Substitutions in an antibody Fv designed against a phosphopantetheine binding protein

The target is a phosphopantetheine binding protein from Eubacteriales: MQLTDDMILSLIANACGTPRALEEGMDLIESGLMDSLARITLFEGLEDLGVELSPTQLAPDALRSAPAILAAVHAAL

The starting design is an antibody Fv: VH: QVQLVQSGAEVKKPGASVKVSCKAFGYTFTRHVLHWVRQAPGQGLEWVGWILPNRGRAKYAQKFQGRVTMTRDTSISTAYMELSRLRSDDTAVYYCARLGEHPLHDYFDVWGQGTMVTVSS VL: DIQMTQSPSSVSASVGDRVTIACRASQDIGLDLNWYQQRPGKAPQLLIYAASSLYSGVPSRFSGSGSGTDFTLTINSLQPEDFATYYCQQYDWFGPTFGGGTKLEIK

Predicted structure:
């Protein structure tokens, strides 16, 4: 099974609890959608897909938007 | 008045199991990760694991893998930690701790009062 | 696993003194370092998160500094209620780890 951007986007929406997390221009941090529960849910989902992001080594803005998360995942591949 | 209230002290024999409860008050139970941390008498803090109360998924420290089970009952806002095949070095105070909601940083902002588990012959 | 090393293991000081406690991480953890206070017979309580951010309700005599691998907790003008053990913690979603603790005794 190949990892696709759609799979990553689905994890983001699921972790944030709403497909609004994927809206253009959405700031996941200022909106409150990327809270502590969302972050651990996202990282656990990514780990299930074979992606290991180091939470302590990510820049604070790496989780600010769906495009930023996609970029962080691609950089870790 | 956010608080976590734990079950009372337990005295157990080696080989038995113990189940500690942690009831949440004053916040939405399913919105916060819960951790379990223990502290042997006169010693430091040792992480046992966490549970996601919304999904029931848990992760355990390697040392406890195979002996610990974390569960919850969302209808009564209560988490549980069960430790089996007890031995004397499991004697400790067991704490539940809530992960805070800060958007960028993770910390334990609320702790239960602790549950003393004594394992002796 | 990220190892957290605290020093000293204990310190004795007088009311009004300035005390510093060190914590070192085995690898770069950025600012992801928390400090907890545990008074005798009580659960730990959060003092400082993100290396230097003071948690709500914590007296301003407590401060934290550092980044990367080396961190410091400072207590200015020590008070009798500060008699406690202090723990640093790095948080990792897959396994947070604590320092060994520093016991502060007031004399």
């Amino acid at each position: 099974m190949q990892l696709t951007d759609d799979m990553i986007l689905s994890l983001i929406a699921n972790a944030c609890g709403t497909p609004r997390a994927l809206e253009e221009g959405m700031d996941l941090i200022e909106s409150g959608l990327m809270d502590s529960l969302a972050r651990i849910t996202l990282f656990e989902g990514l780990e299930d897909l074979g992606v290991e992001l180091s939470p302590t080594q990510l820049a604070p803005d790496a989780l600010r938007s769906a495009p930023a998360i996609l970029a962080a995942v691609h950089a870790a591949l | 008045q956010v608080q976590l209230v734990q079950s009372g002290a337990e005295v157990k024999k080696p080989g038995a199991s113990v189940k500690v409860s942690c009831k949440a008050f004053g916040y939405t139970f399913t919105r916060h990760v819960l951790h379990w941390v223990r502290q042997a008498p006169g010693q430091g803090l040792e992480w046992v694991g966490w549970i996601l109360p919304n999904r029931g998924r848990a992760k355990y420290a390697q040392k406890f893998q195979g002996r610990v089970t974390m569960t919850r009952d969302t209808s009564i806002s209560t988490a549980y930690m069960e430790l089996s095949r007890l031995r004397s070095d499991d004697t400790a105070v067991y704490y539940c701790a809530r992960l805070g909601e800060h958007p960028l940083h993770d910390y334990f902002d609320v702790w239960g009062q602790g549950t003393m588990v004594t394992v002796s012959s | 696993d990220i190892q957290m090393t605290q020093s000293p293991s204990s310190v004795s000081a007088s009311v009004g003194d300035r005390v510093t406690i060190a914590c070192r991480a085995s690898q770069d953890i950025g600012l992801d370092l928390n400090w907890y206070q545990q008074r005798p017979g009580k659960a730990p309580q959060l003092l400082i998160y993100a290396a230097s951010s003071l948690y709500s309700g914590v007296p301003s005599r407590f401060s934290g500094s550092g980044s990367g691998t080396d961190f410091t907790l400072t207590i200015n003008s020590l008070q009798p209620e500060d008699f406690a053990t202090y723990y640093c913690q790095q948080y990792d979603w897959f396994g947070p780890t604590f320092g060994g603790g520093t016991k502060l005794e007031i004399k």

The site is largely helical. Target L37, I40 and F43 offer a hydrophobic surface, accompanied by a polar group (D35, S36 and R39) and an acidic group (E44, E47, D48 and E52). Numbering is sequential along each chain rather than following an antibody scheme. All structures and binding effects described here are computed predictions, not laboratory measurements. Each mutant is built on and compared with the reference, the best design so far, which is initially the starting Fv.

Heavy-chain D106P with light-chain D32Y is predicted to diminish binding. In the reference, heavy-chain D106 hydrogen-bonds to target S36 and forms a salt bridge with R39, while light-chain D32 only grazes target P55 and T56. Proline cannot supply those polar bonds, a plausible cost, but the mutant cannot be placed reliably on the target.

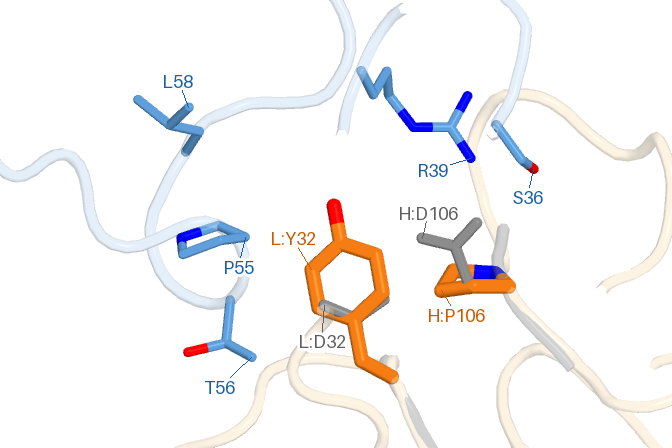
Light-chain D32Y and heavy-chain D106P are laid onto the reference pose near target S36, R39, P55 and T56, with old side chains gray, new ones orange and target residues blue. In every panel, a dashed line is a polar contact in that particular model; the text follows the consensus of the predictions, so the two can differ.

With heavy-chain R55S, L99F and H105P, the modelled interaction gets weaker. Heavy-chain L99 originally rests against target S36, and the other two residues make only marginal contact. A bulkier ring or a backbone-restricting proline could disturb CDR-H3, although the mutant's pose is too uncertain to show this.

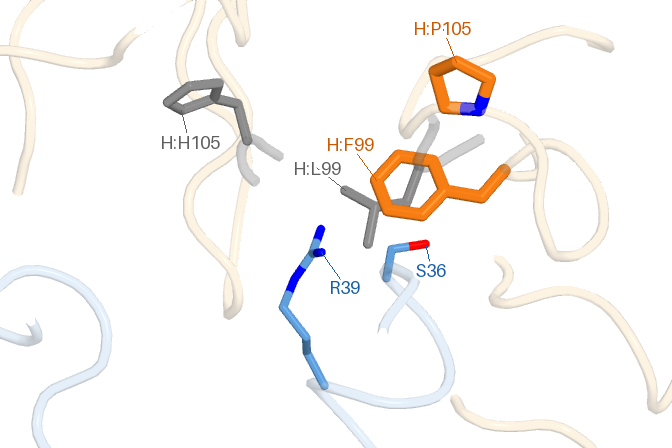
Heavy-chain L99F and H105P are shown with target S36 and R39.

Heavy-chain T30P with light-chain F94L leaves predicted binding about the same. Before and after, heavy-chain position 30 just brushes target L37, as light-chain position 94 does target E47. Elsewhere, heavy-chain N54 gains contact with target L37 and heavy-chain D106 loses its bond to target S36. Neither substitution is kept.

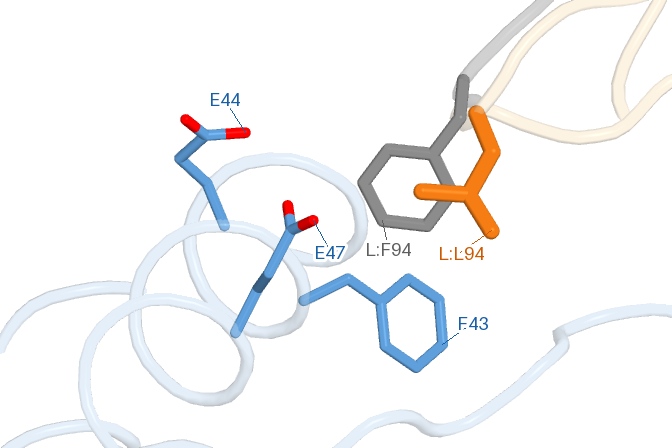
Light-chain F94L is shown beside target F43, E44 and E47.

Combining heavy-chain R55E and D106G with light-chain D32N weakens the modelled interaction. Glycine removes the carboxylate that engages target S36 and R39, and the new glutamate brings negative charge toward an already acidic site. Either could contribute, but no dependable pose is available to distinguish them.

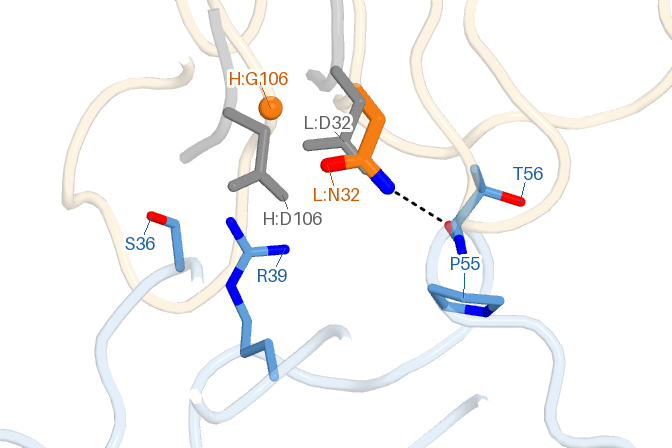
Heavy-chain D106G and light-chain D32N appear with target S36, R39, P55 and T56.

Light-chain F94R is predicted to boost binding greatly. Where phenylalanine hardly reaches target E47, arginine forms salt bridges with E47 and E52 and lies against the latter. Heavy-chain L52 also gains contact with target L37, while heavy-chain K59, L104 and D106 lose their links to target E47, I29 and S36, respectively. A long, positive side chain apparently suits this acidic patch better than phenylalanine or leucine. This mutant becomes the reference.

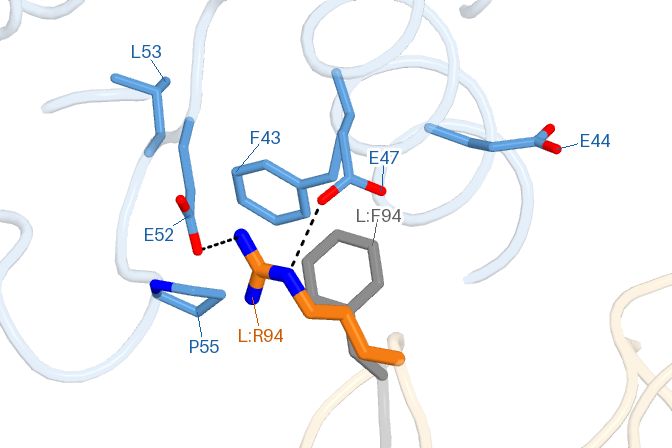
Light-chain F94R is shown with target F43, E44, E47 and E52.

The modelled interaction gets much weaker with heavy-chain W50A and P103E plus light-chain Y91F. Heavy-chain W50 covers target I40 and the P103 backbone hydrogen-bonds to target R39, whereas neither replacement holds a steady contact. Light-chain position 91 remains peripheral, and the heavy-chain H102 backbone also loses its bond to target R39. Lost hydrophobic cover and a disturbed CDR-H3 are both likely costs, but cannot be separated.

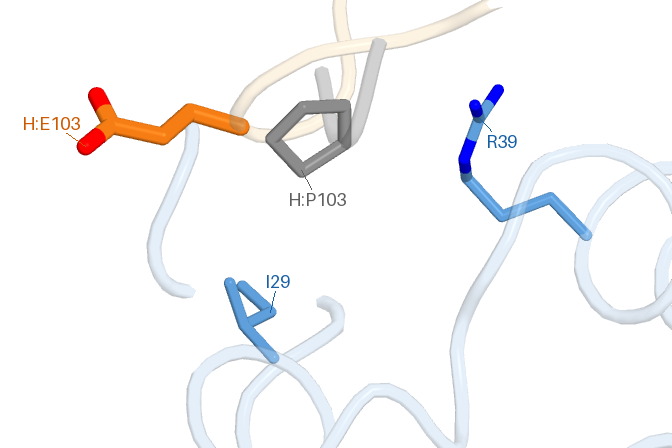
Heavy-chain P103E is shown near target I29 and R39.

Heavy-chain V33L alone is predicted to diminish binding sharply. This CDR-H1 valine touches both target L37 and I40, while leucine retains only I40. The size of the effect suggests a tight space that fits a compact, beta-branched side chain and tolerates an extra carbon poorly.

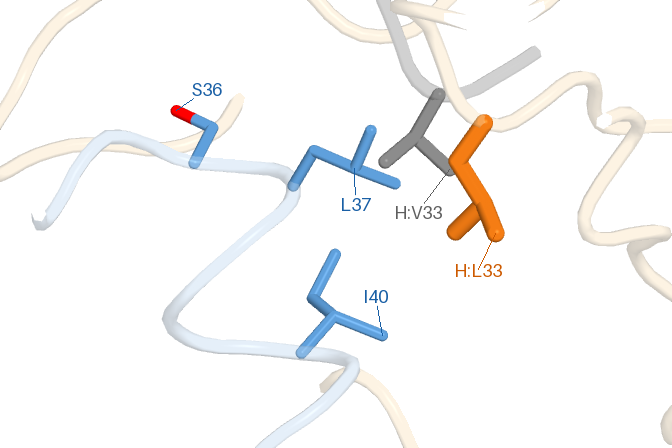
Heavy-chain V33L appears with target S36, L37 and I40.

After heavy-chain R57K, the modelled interaction is essentially unchanged. Both side chains extend from CDR-H2 to lie against target E44 and form a salt bridge with it, so either positive residue seems adequate. The reference keeps arginine.

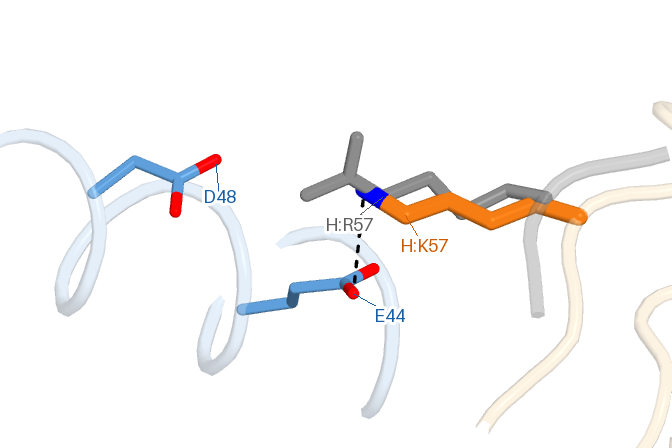
Heavy-chain R57K is shown with target E44 and D48.

A mutant carrying heavy-chain R57Y and K59R and light-chain D28T has a weaker modelled interaction. Tyrosine trades the salt bridge to target E44 for a hydrogen bond, and threonine gives up faint contacts with target T56 and Q57. Heavy-chain R59 gains bridges to target E44 and E47, but light-chain R94 loses its own to E47. The new ion pairs may therefore merely displace existing ones.

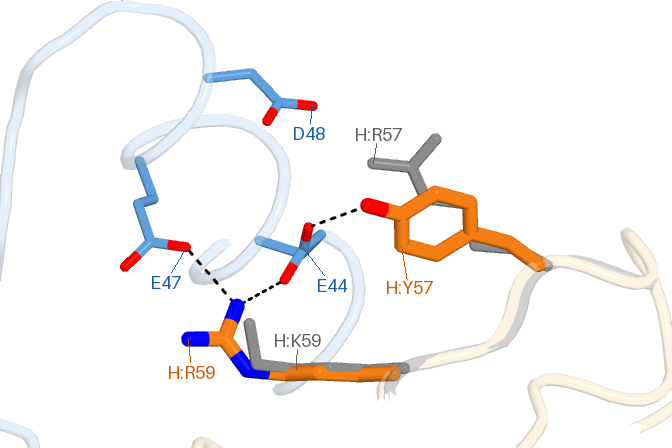
Heavy-chain R57Y and K59R appear beside target E44, E47 and D48.

Pairing heavy-chain R57K with light-chain Y91W is predicted to diminish binding. The lysine bridges to target D48 as well as E44, while tryptophan loses the tyrosine's slight contact with target I40. Because R57K alone is neutral, Y91W is the likelier cause, although so small a contact change does not explain the result.

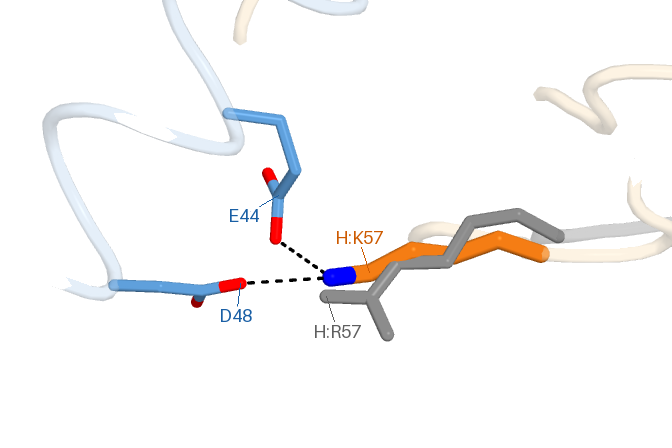
This mutant's heavy-chain R57K is shown near target E44 and D48.

With heavy-chain L52T and E101N, the modelled interaction gets stronger. Threonine keeps contact with target L37 but releases I40. Asparagine settles against target D35, where glutamate has no stable contact, so removing a negative charge may relieve repulsion. Further along CDR-H3, L104 meets target I29, the H105 backbone bonds to target R39, and D106 regains target S36. Neither substitution is tested alone, and both enter the reference.

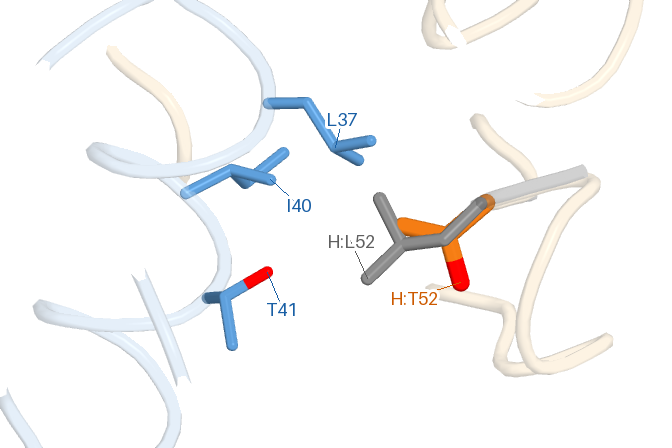
Heavy-chain L52T is shown with target L37, I40 and T41.

Heavy-chain R57A with light-chain W93L and R94K makes the modelled interaction far weaker. Alanine forfeits the salt bridge to target E44. Leucine keeps the tryptophan's contacts with target I40 and F43 and adds P55, but loses E44 and E47, while lysine bridges only to E52. New bridges from heavy-chain K59 to target E44 and E47 evidently do not compensate, and the share of each substitution is unresolved.

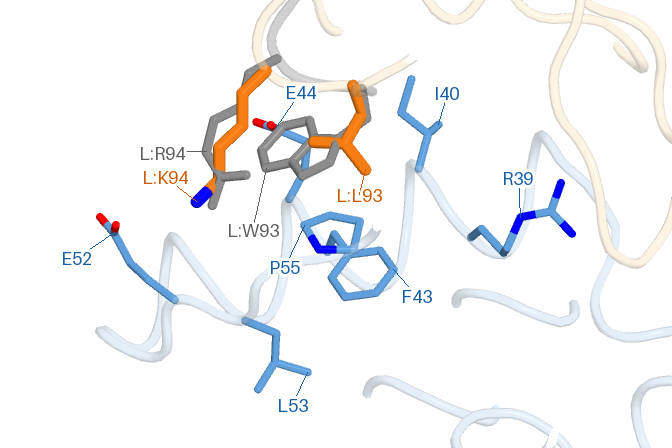
Light-chain W93L and R94K appear with target I40, F43, E44, E52 and P55.

Together, heavy-chain T52I, R57K and G100A are predicted to boost binding. Isoleucine shifts the contact at position 52 from target L37 to I40, lysine pairs with both E44 and D48, and alanine preserves the backbone bond to S36. Heavy-chain W50, R55 and K59 gain contacts with target E44, T41 and E47, respectively. The losses include heavy-chain V33 against target L37 and light-chain R94 with target E47. Better hydrophobic fit and wider charge pairing may account for the net gain, and all three substitutions pass into the reference.

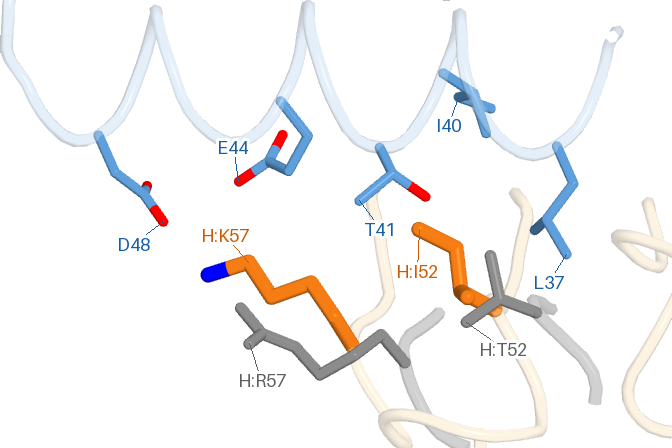
Heavy-chain R57K and T52I are shown with target L37, I40, T41, E44 and D48.

Heavy-chain R31I and I52Y with light-chain D92E are predicted to diminish binding greatly. Isoleucine at position 31 cannot retain the salt bridge to target D35, and heavy-chain R55 leaves target T41. Tyrosine does reach both target L37 and I40, and glutamate rests on P55, so added contact is no guarantee of improvement. The lost ion pair is a plausible cause, but it is not isolated.

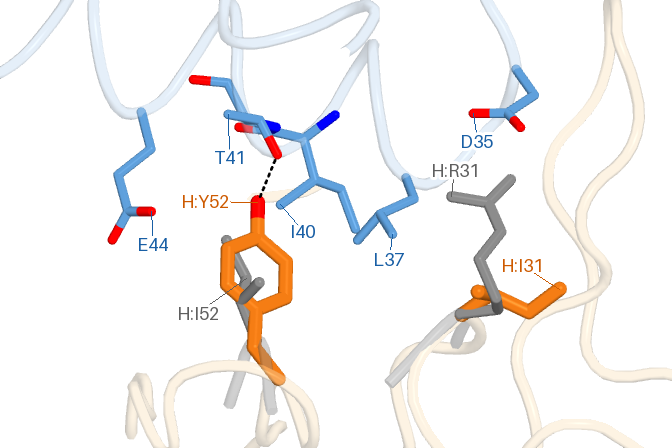
Heavy-chain I52Y and R31I appear near target D35, L37, I40 and T41.

The modelled interaction gets much weaker with light-chain R94Y. The salt bridge to target E52 disappears, and tyrosine only skims E47, as phenylalanine and leucine do at this position. This single substitution supports the inference that positive charge matters here more than bulk.

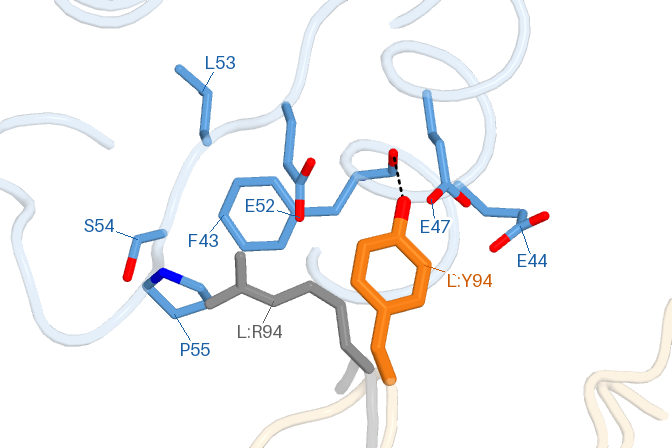
Light-chain R94Y is shown with target F43, E44, E47 and E52.

Heavy-chain F29L makes no appreciable difference to predicted binding. Neither residue engages the target consistently. Heavy-chain V33 regains target L37 and heavy-chain R55 bridges to target E44, while heavy-chain N101 loses hydrogen bonds to target D35 and S36. These indirect changes may cancel, and the substitution is not kept.

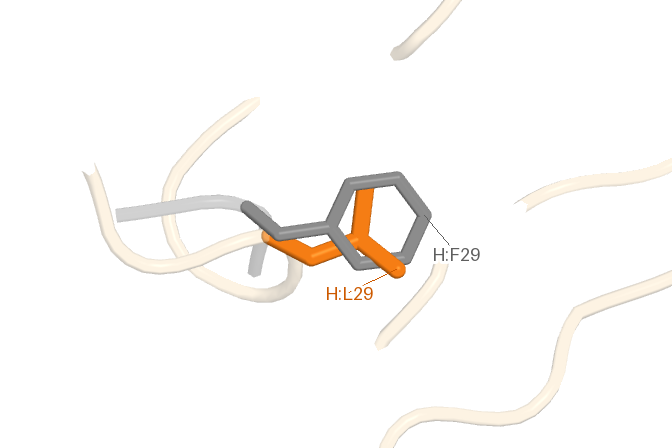
Heavy-chain F29L is shown with no target residue close enough to draw.

The best design overall carries heavy-chain L52I, R57K, G100A and E101N and light-chain F94R. Its interface is confidently predicted, and its modelled interaction is far stronger than that of the starting Fv. Its sequence is: VH: QVQLVQSGAEVKKPGASVKVSCKAFGYTFTRHVLHWVRQAPGQGLEWVGWIIPNRGKAKYAQKFQGRVTMTRDTSISTAYMELSRLRSDDTAVYYCARLANHPLHDYFDVWGQGTMVTVSS VL: DIQMTQSPSSVSASVGDRVTIACRASQDIGLDLNWYQQRPGKAPQLLIYAASSLYSGVPSRFSGSGSGTDFTLTINSLQPEDFATYYCQQYDWRGPTFGGGTKLEIK

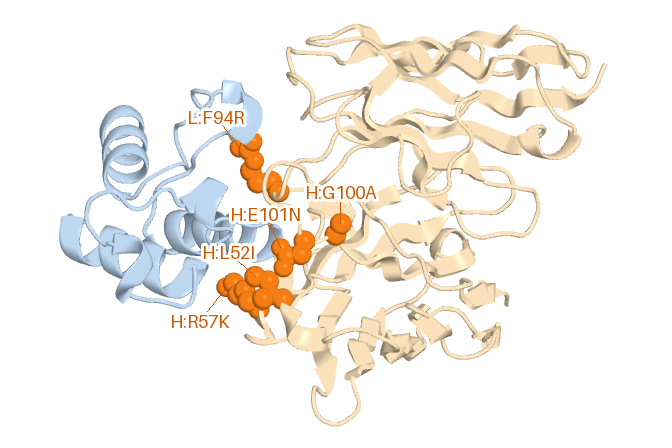
The whole final complex shows the target in pale blue, the binder in pale orange and the side chains that differ from the start as orange spheres.

Against this target, the predictions favor positive side chains facing the acidic group. The clearest case is light-chain R94 opposite target E52, supported by lysine or arginine at heavy-chain position 57 opposite target E44 and D48. Over target I40 and F43, they favor closely fitted hydrophobic residues: a compact valine at heavy-chain position 33 and, on evidence from combined substitutions only, heavy-chain W50 and I52 and light-chain W93. At the polar group, the favored design sets heavy-chain R31 and a neutral N101 against target D35, while heavy-chain D106 and the CDR-H3 backbone hold target S36 and R39.

The predictions most clearly disfavor an uncharged aromatic residue at light-chain position 94 and leucine at heavy-chain position 33. With less certainty about individual causes, they also argue against shrinking either interface tryptophan, enlarging light-chain Y91, removing the charges of heavy-chain positions 31, 57 and 106, and adding or removing prolines in CDR-H3.